# Side-chain swaps in a minibinder against HPr

A leucine on a helix of the phosphocarrier protein HPr from Brockia lithotrophica marks the site addressed here by a 77-residue helical minibinder. All structures and binding effects are computed, not measured, and may be mistaken.

Target sequence: MRMAEVTLERCLGLEDLVALVDLAESFSSEIYLHKGGVHVNVKSLLGLACVPLRRGERFTLVLHGTDEEEALGKLVRFFSASGSSCREG

Starting binder: SPKLRAEYQRVKSQMINLLKENDWAKLRENPEFMRLLAQFAATVEEAEHGHLSDAEMRAAIARQRELLPKLKAIANQ

Predicted structure:
């Protein structure tokens, strides 16, 4: 099991959430996002949509599986990827 | 049952399409929309436990079908 605190470095639109789900589904590990007492399956688009994930916010990733190390590395990169612009509305 | 899984996936896809077809950034800031969406998402988590009976799957689909029109109505405001 791996746990890591992550800071969201970019804005996430709906298309980004779809891409995040696709990435998470490529791993066999169970992947959860913990924020403000809420636990969300990262492989669930609708679950992710319900969590307020704004640039600069912190959350915890919890991973459990044989590929948890690879999954963590790629997910951290996904959340830390710099966008050229970000519409904070 | 394969028919129930197909129906479940169809209703779930309709919800996803609703998000894609609307200004999600605007909907995300609507508290009632988000409350109903969370209820819909809870039915998805129940269905994906991996051992629902056919009766339990029908109930999840029925709940989704009850919620979807309410979510659509808010999105069309």
């Amino acid at each position: 099991m791996r746990m890591a605190e992550v800071t969201l470095e970019r804005c996430l639109g709906l298309e980004d959430l779809v891409a995040l789900v696709d990435l998470a589904e490529s791993f066999s590990s169970e992947i959860y996002l913990h924020k403000g007492g809420v636990h969300v399956n990262v492989k669930s688009l609708l679950g992710l949509a319900c969590v307020p994930l704004r640039r600069g916010e912190r959350f915890t990733l919890v991973l459990h599986g044989t590929d948890e190390e690879e999954a963590l590395g790629k997910l951290v990169r996904f959340f830390s990827a710099s966008g050229s612009s970000c519409r904070e509305g | 049952s394969p028919k129930l899984r197909a129906e479940y996936q169809r209703v779930k896809s309709q919800m996803i399409n609703l998000l894609k077809e609307n200004d999600w950034a605007k909907l995300r800031e609507n508290p009632e929309f988000m409350r109903l969406l969370a209820q819909f998402a809870a039915t998805v988590e129940e269905a994906e436990h991996g051992h629902l009976s056919d009766a339990e799957m029908r109930a999840a689909i029925a709940r989704q079908r009850e919620l979807l029109p309410k979510l659509k109505a808010i999105a069309n405001q």

That leucine, L46, initially meets binder M15, F40 and A41. Binder I16 rests on target L45, while binder L19, K20 and W24 gather around target L14. Binder M34 and L37 cover target C50, and binder E29 forms a salt bridge with target R54. Each mutant is built from, and compared with, the best design so far, called the incumbent. Swaps always refer to binder positions.

## K12W and M15W

With K12W and M15W, the mutant is predicted to bind far worse. In helix 1 of the incumbent, M15 lies against target L46 and K12 grazes it. The mutant has no reliable placement on the target. Two indole rings may be too bulky here, though their effects cannot be separated.

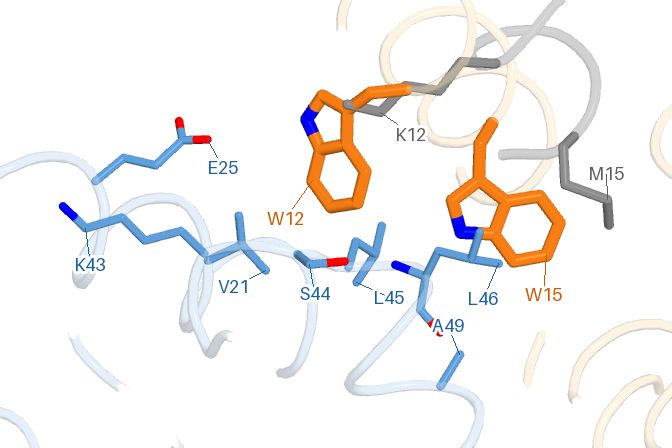
K12W and M15W near target L45, L46 and A49, with old side chains in gray, new ones in orange and target residues in blue. Only one of the repeated predictions is pictured each time, with dashes for its possible hydrogen bonds; only those that persist from model to model count as bonds in the text.

## Y8H

The Y8H mutant is expected to be a stronger binder and becomes the incumbent. Neither tyrosine nor histidine at this helix 1 position keeps a steady hold on the target, so the contacts leave the gain unexplained.

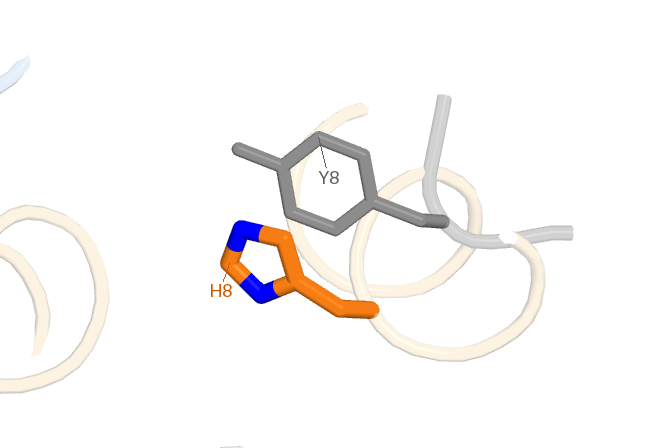
Y8H, with no target residue near enough to draw.

## I16L and E29R

Predicted binding worsens with I16L and E29R, and both are dropped. In helix 1, I16 now sits on target L46, and leucine reaches both L45 and L46. In helix 2, E29 pairs with target R54, whereas arginine lies against target G89. Losing the salt bridge through charge reversal is a plausible cause, but neither swap is tested alone.

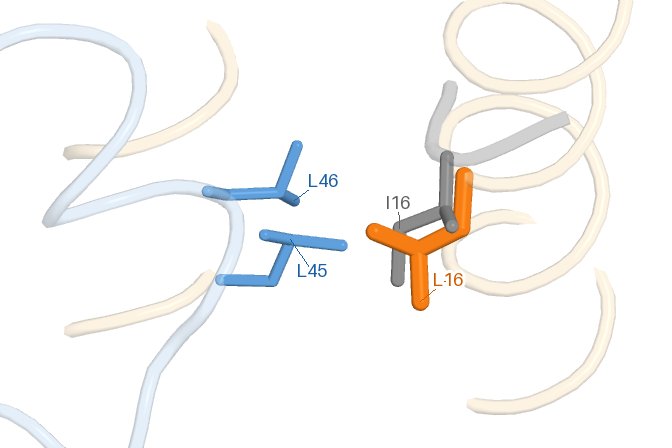
I16L beside target L45 and L46.

## F40M

F40M leaves predicted binding about the same, so the incumbent stays. The phenylalanine in helix 3 presses against target L46, while methionine only brushes it. Close contact from the ring therefore appears dispensable.

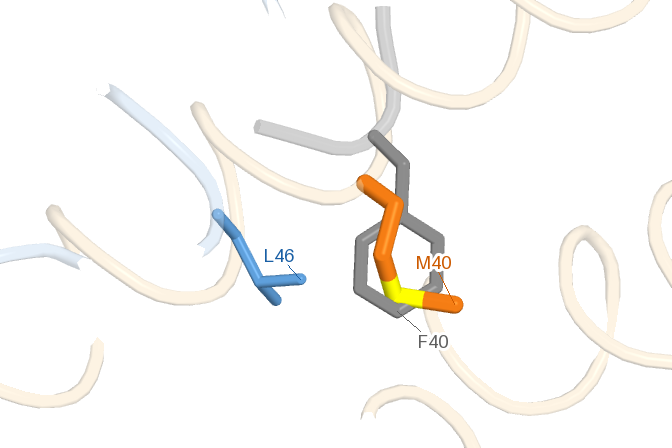
F40M beside target L46.

## R28S and A60K

The mutant carrying R28S and A60K is expected to bind about as well as the incumbent, which is retained. R28 in helix 2 hydrogen-bonds to the backbone of target L12 but sits near the like charge of target R54. Serine gives up both interactions, whose effects may cancel. Position 60, in helix 4, makes no lasting target contact with either side chain.

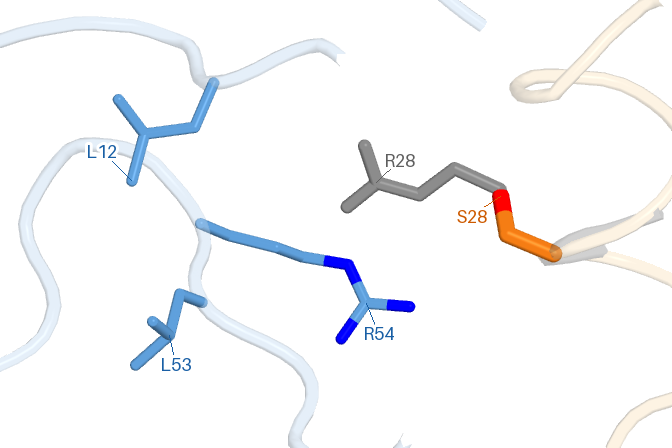
R28S near target L12, L53 and R54.

## H49I

H49I makes little difference to predicted binding and is not kept. The histidine in helix 3 skims target N41, and isoleucine has no steady partner, suggesting that this marginal contact contributes little.

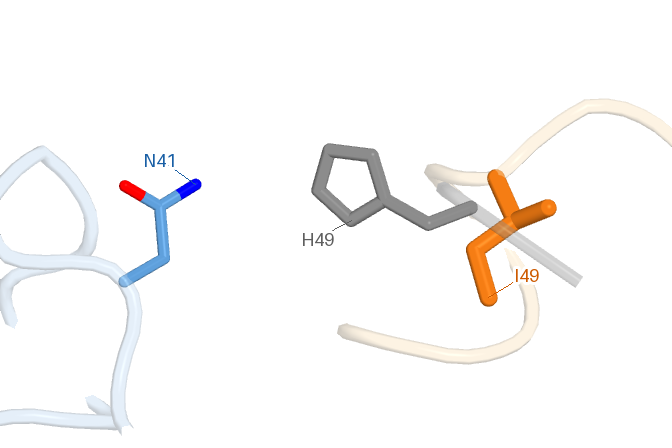
H49I near target N41.

## K12Q and R28K

Combining K12Q and R28K gives what is expected to be a weaker binder, and it is set aside. Glutamine loses the faint contact of K12 with target L46. Lysine at 28 only grazes target L12, without arginine's backbone hydrogen bond. The R28S mutant also lacks that bond at no evident cost, so its loss is an incomplete explanation.

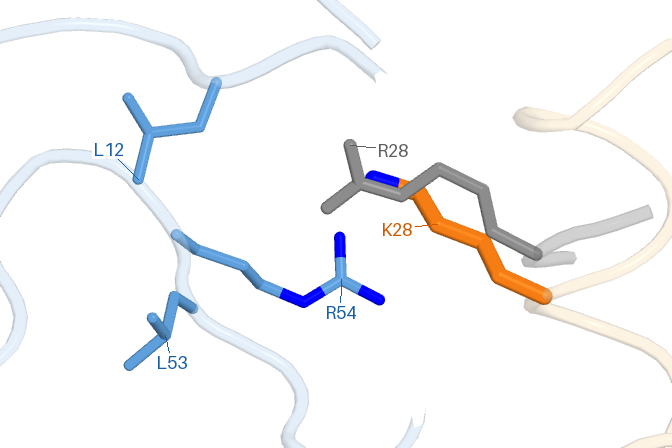
R28K near target L12, L53 and R54.

## R28D and L37W

The R28D and L37W mutant is predicted to bind much worse and is discarded. The incumbent has R28 bonded to target L12 and L37, in helix 3, seated on target C50. No dependable arrangement emerges for the mutant complex. Tryptophan may crowd the target helix, although the aspartate could also contribute.

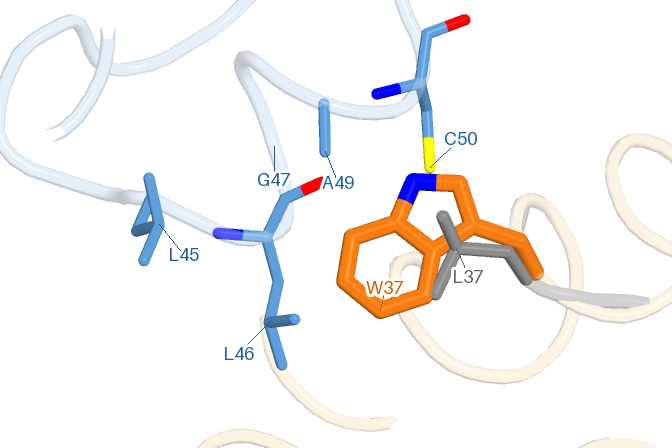
L37W near target L46, A49 and C50, with the mutant overlaid on the earlier design's pose.

## K20F and A25D

Together, K20F and A25D are predicted to improve binding, and both enter the incumbent. K20 in helix 1 makes only glancing contact with target L14 and V18, whereas phenylalanine settles against both. In helix 2, A25 rests on target E88, while aspartate lightly touches target C86 and R87. Covering a hydrophobic patch with an aromatic ring is an attractive explanation, but the gain belongs to the pair.

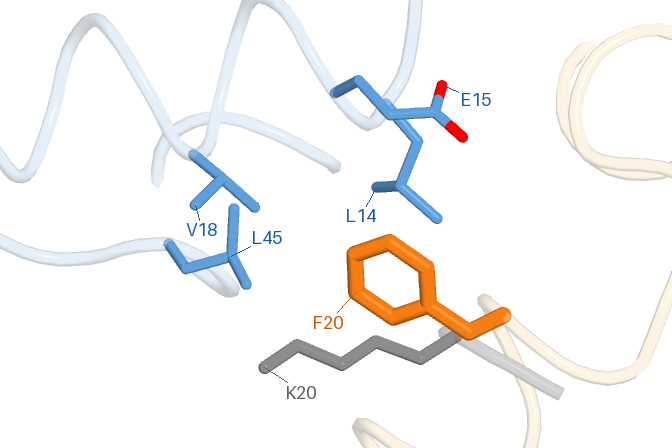
K20F beside target L14, E15, V18 and L45.

## E21K

With E21K, expected binding is essentially unchanged, and the swap is not adopted. Neither residue at this helix 1 position steadily engages the target, which may explain why reversing the charge matters little. Elsewhere, binder A38 loses contact with target C50.

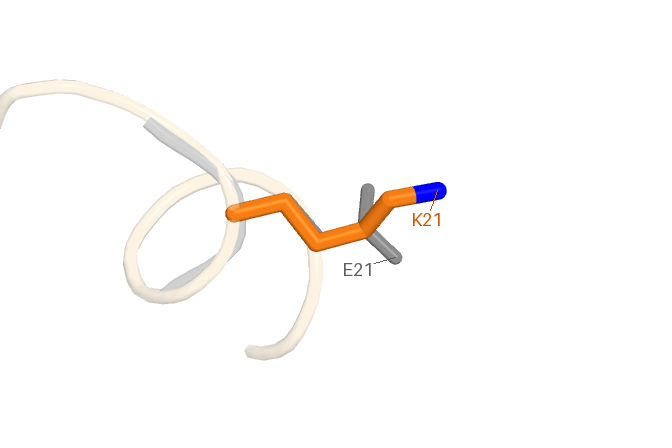
E21K, with no target residue within drawing range.

## R28Y and A41N

R28Y with A41N is predicted to bind worse, leaving the incumbent in place. Tyrosine trades the hydrogen bond to target L12 for one to the backbone of L53, and lies against target P52 and R54. In helix 3, asparagine keeps the contact of A41 with target L46, reaches target C50 and hydrogen-bonds to the backbone of target G47. These additions bring no net benefit, perhaps because position 41 has little room.

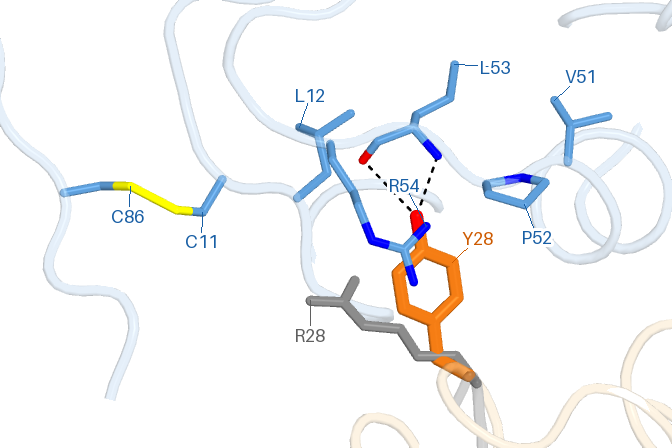
R28Y near target L12, P52, L53 and R54.

## M34I

M34I is expected to make a stronger binder and is carried forward. Both side chains reach target C50 from helix 3. With the partner unchanged, the gain may reflect a better fit of the shorter, less flexible isoleucine.

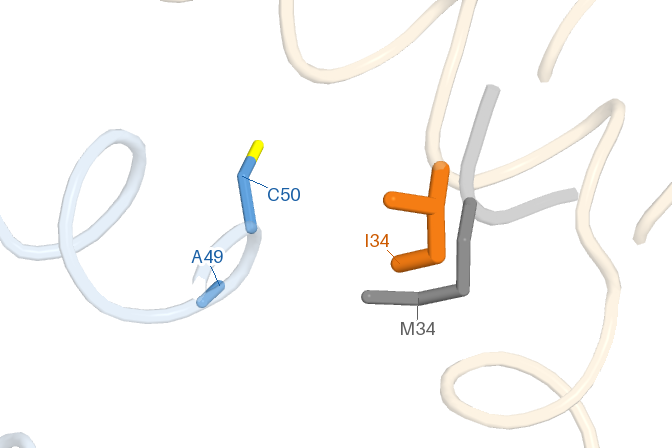
M34I beside target A49 and C50.

## I34F

The I34F mutant is predicted to bind far worse, so isoleucine remains. Phenylalanine still lies on target C50, and the contact alone does not explain the drop. Across the three residues tried, the position seems to prefer a compact aliphatic group, tolerate a flexible one and accommodate a rigid ring poorly.

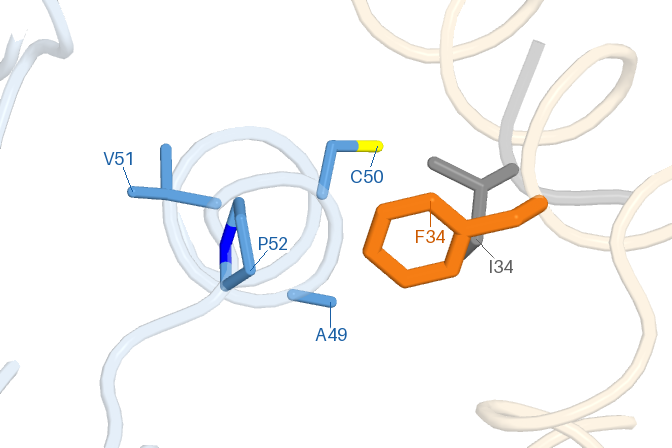
I34F beside target A49, C50, V51 and P52.

## R28Y and F40Y

Pairing R28Y with F40Y yields a much weaker predicted binder, and neither is kept. Y28 again exchanges the bond to target L12 for one to L53 and meets target P52. Y40 stays on target L46, as phenylalanine does. Its hydroxyl may be costly in nonpolar surroundings, but both R28Y mutants fare poorly, so the cause is unresolved.

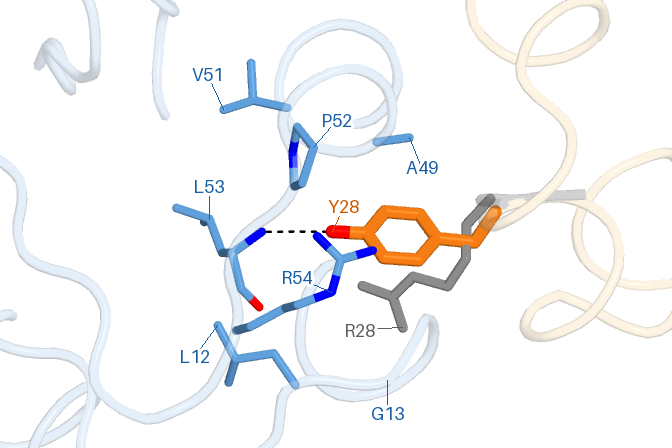
R28Y near target L12, P52, L53 and R54.

## W24F and R28M

The W24F and R28M mutant is expected to be a weaker binder and is not retained. In helix 2, phenylalanine keeps tryptophan's contacts with target L14 and A49 and adds target L17. Methionine loses the hydrogen bond to target L12 and just brushes target A49. The salt bridge between binder E29 and target R54 also disappears, a possible cause shared with the E29R mutant.

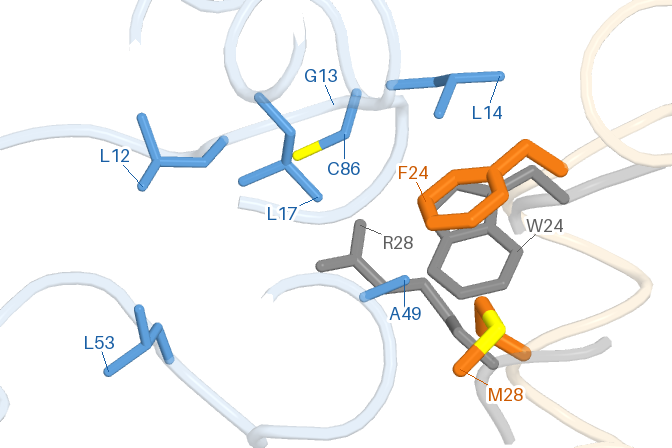
W24F and R28M near target L12, L14, L17 and A49.

## A41I

A41I alone is predicted to bind far worse, and alanine stays. Isoleucine touches target C50 as well as L46, but contacts shift elsewhere. Binder K12, F20 and W24 gain target L46, L45 and G13, respectively, while binder I16, L19 and A38 lose target L45, L14 and C50. The larger side chain probably displaces the binder, consistent with the result for the A41N mutant.

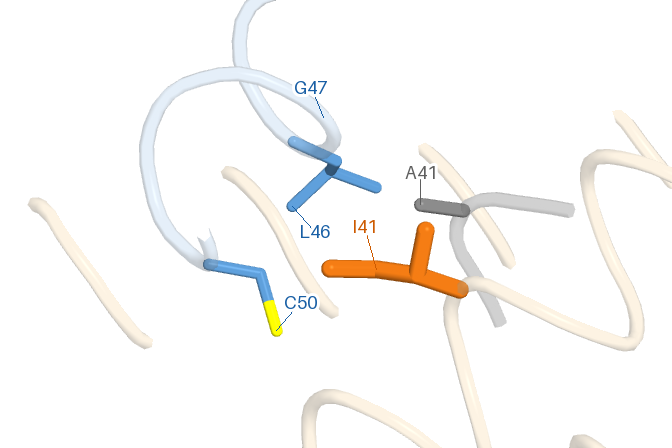
A41I beside target L46, G47 and C50.

## The resulting design

The best design overall carries Y8H, K20F, A25D and M34I. It is predicted to bind far better than the starting binder, with a confidently modelled interface.

Final binder: SPKLRAEHQRVKSQMINLLFENDWDKLRENPEFIRLLAQFAATVEEAEHGHLSDAEMRAAIARQRELLPKLKAIANQ

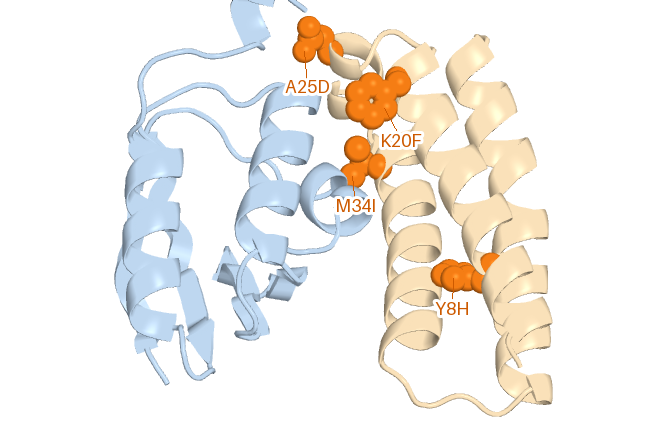
The whole final complex, with the target pale blue, the binder pale orange and side chains that differ from the start as orange spheres.

## What the target wants

The predictions favor closely fitted hydrophobic side chains. Binder M15, I16, F40 and A41 surround target L46, with alanine preferred at 41 and methionine tolerated at 40. Binder I34, L37 and A38 cover target C50, with isoleucine the best residue tried at 34. Binder L19, F20 and W24 cover target L14, and the ring at 20, introduced alongside D25, also reaches target V18.

Among polar positions, the predictions favor keeping the salt bridge from binder E29 to target R54, although no swap isolates it. Binder R28 bonds to the target L12 backbone but appears replaceable by serine. Histidine is preferred to tyrosine at binder position 8, despite having no steady target contact.

The clearest swaps to avoid are phenylalanine at 34 and isoleucine at 41. Tryptophan at 12, 15 or 37 and tyrosine at 28 or 40 are also suspect, on evidence from paired swaps only. At this site, added contacts do not by themselves improve predicted binding.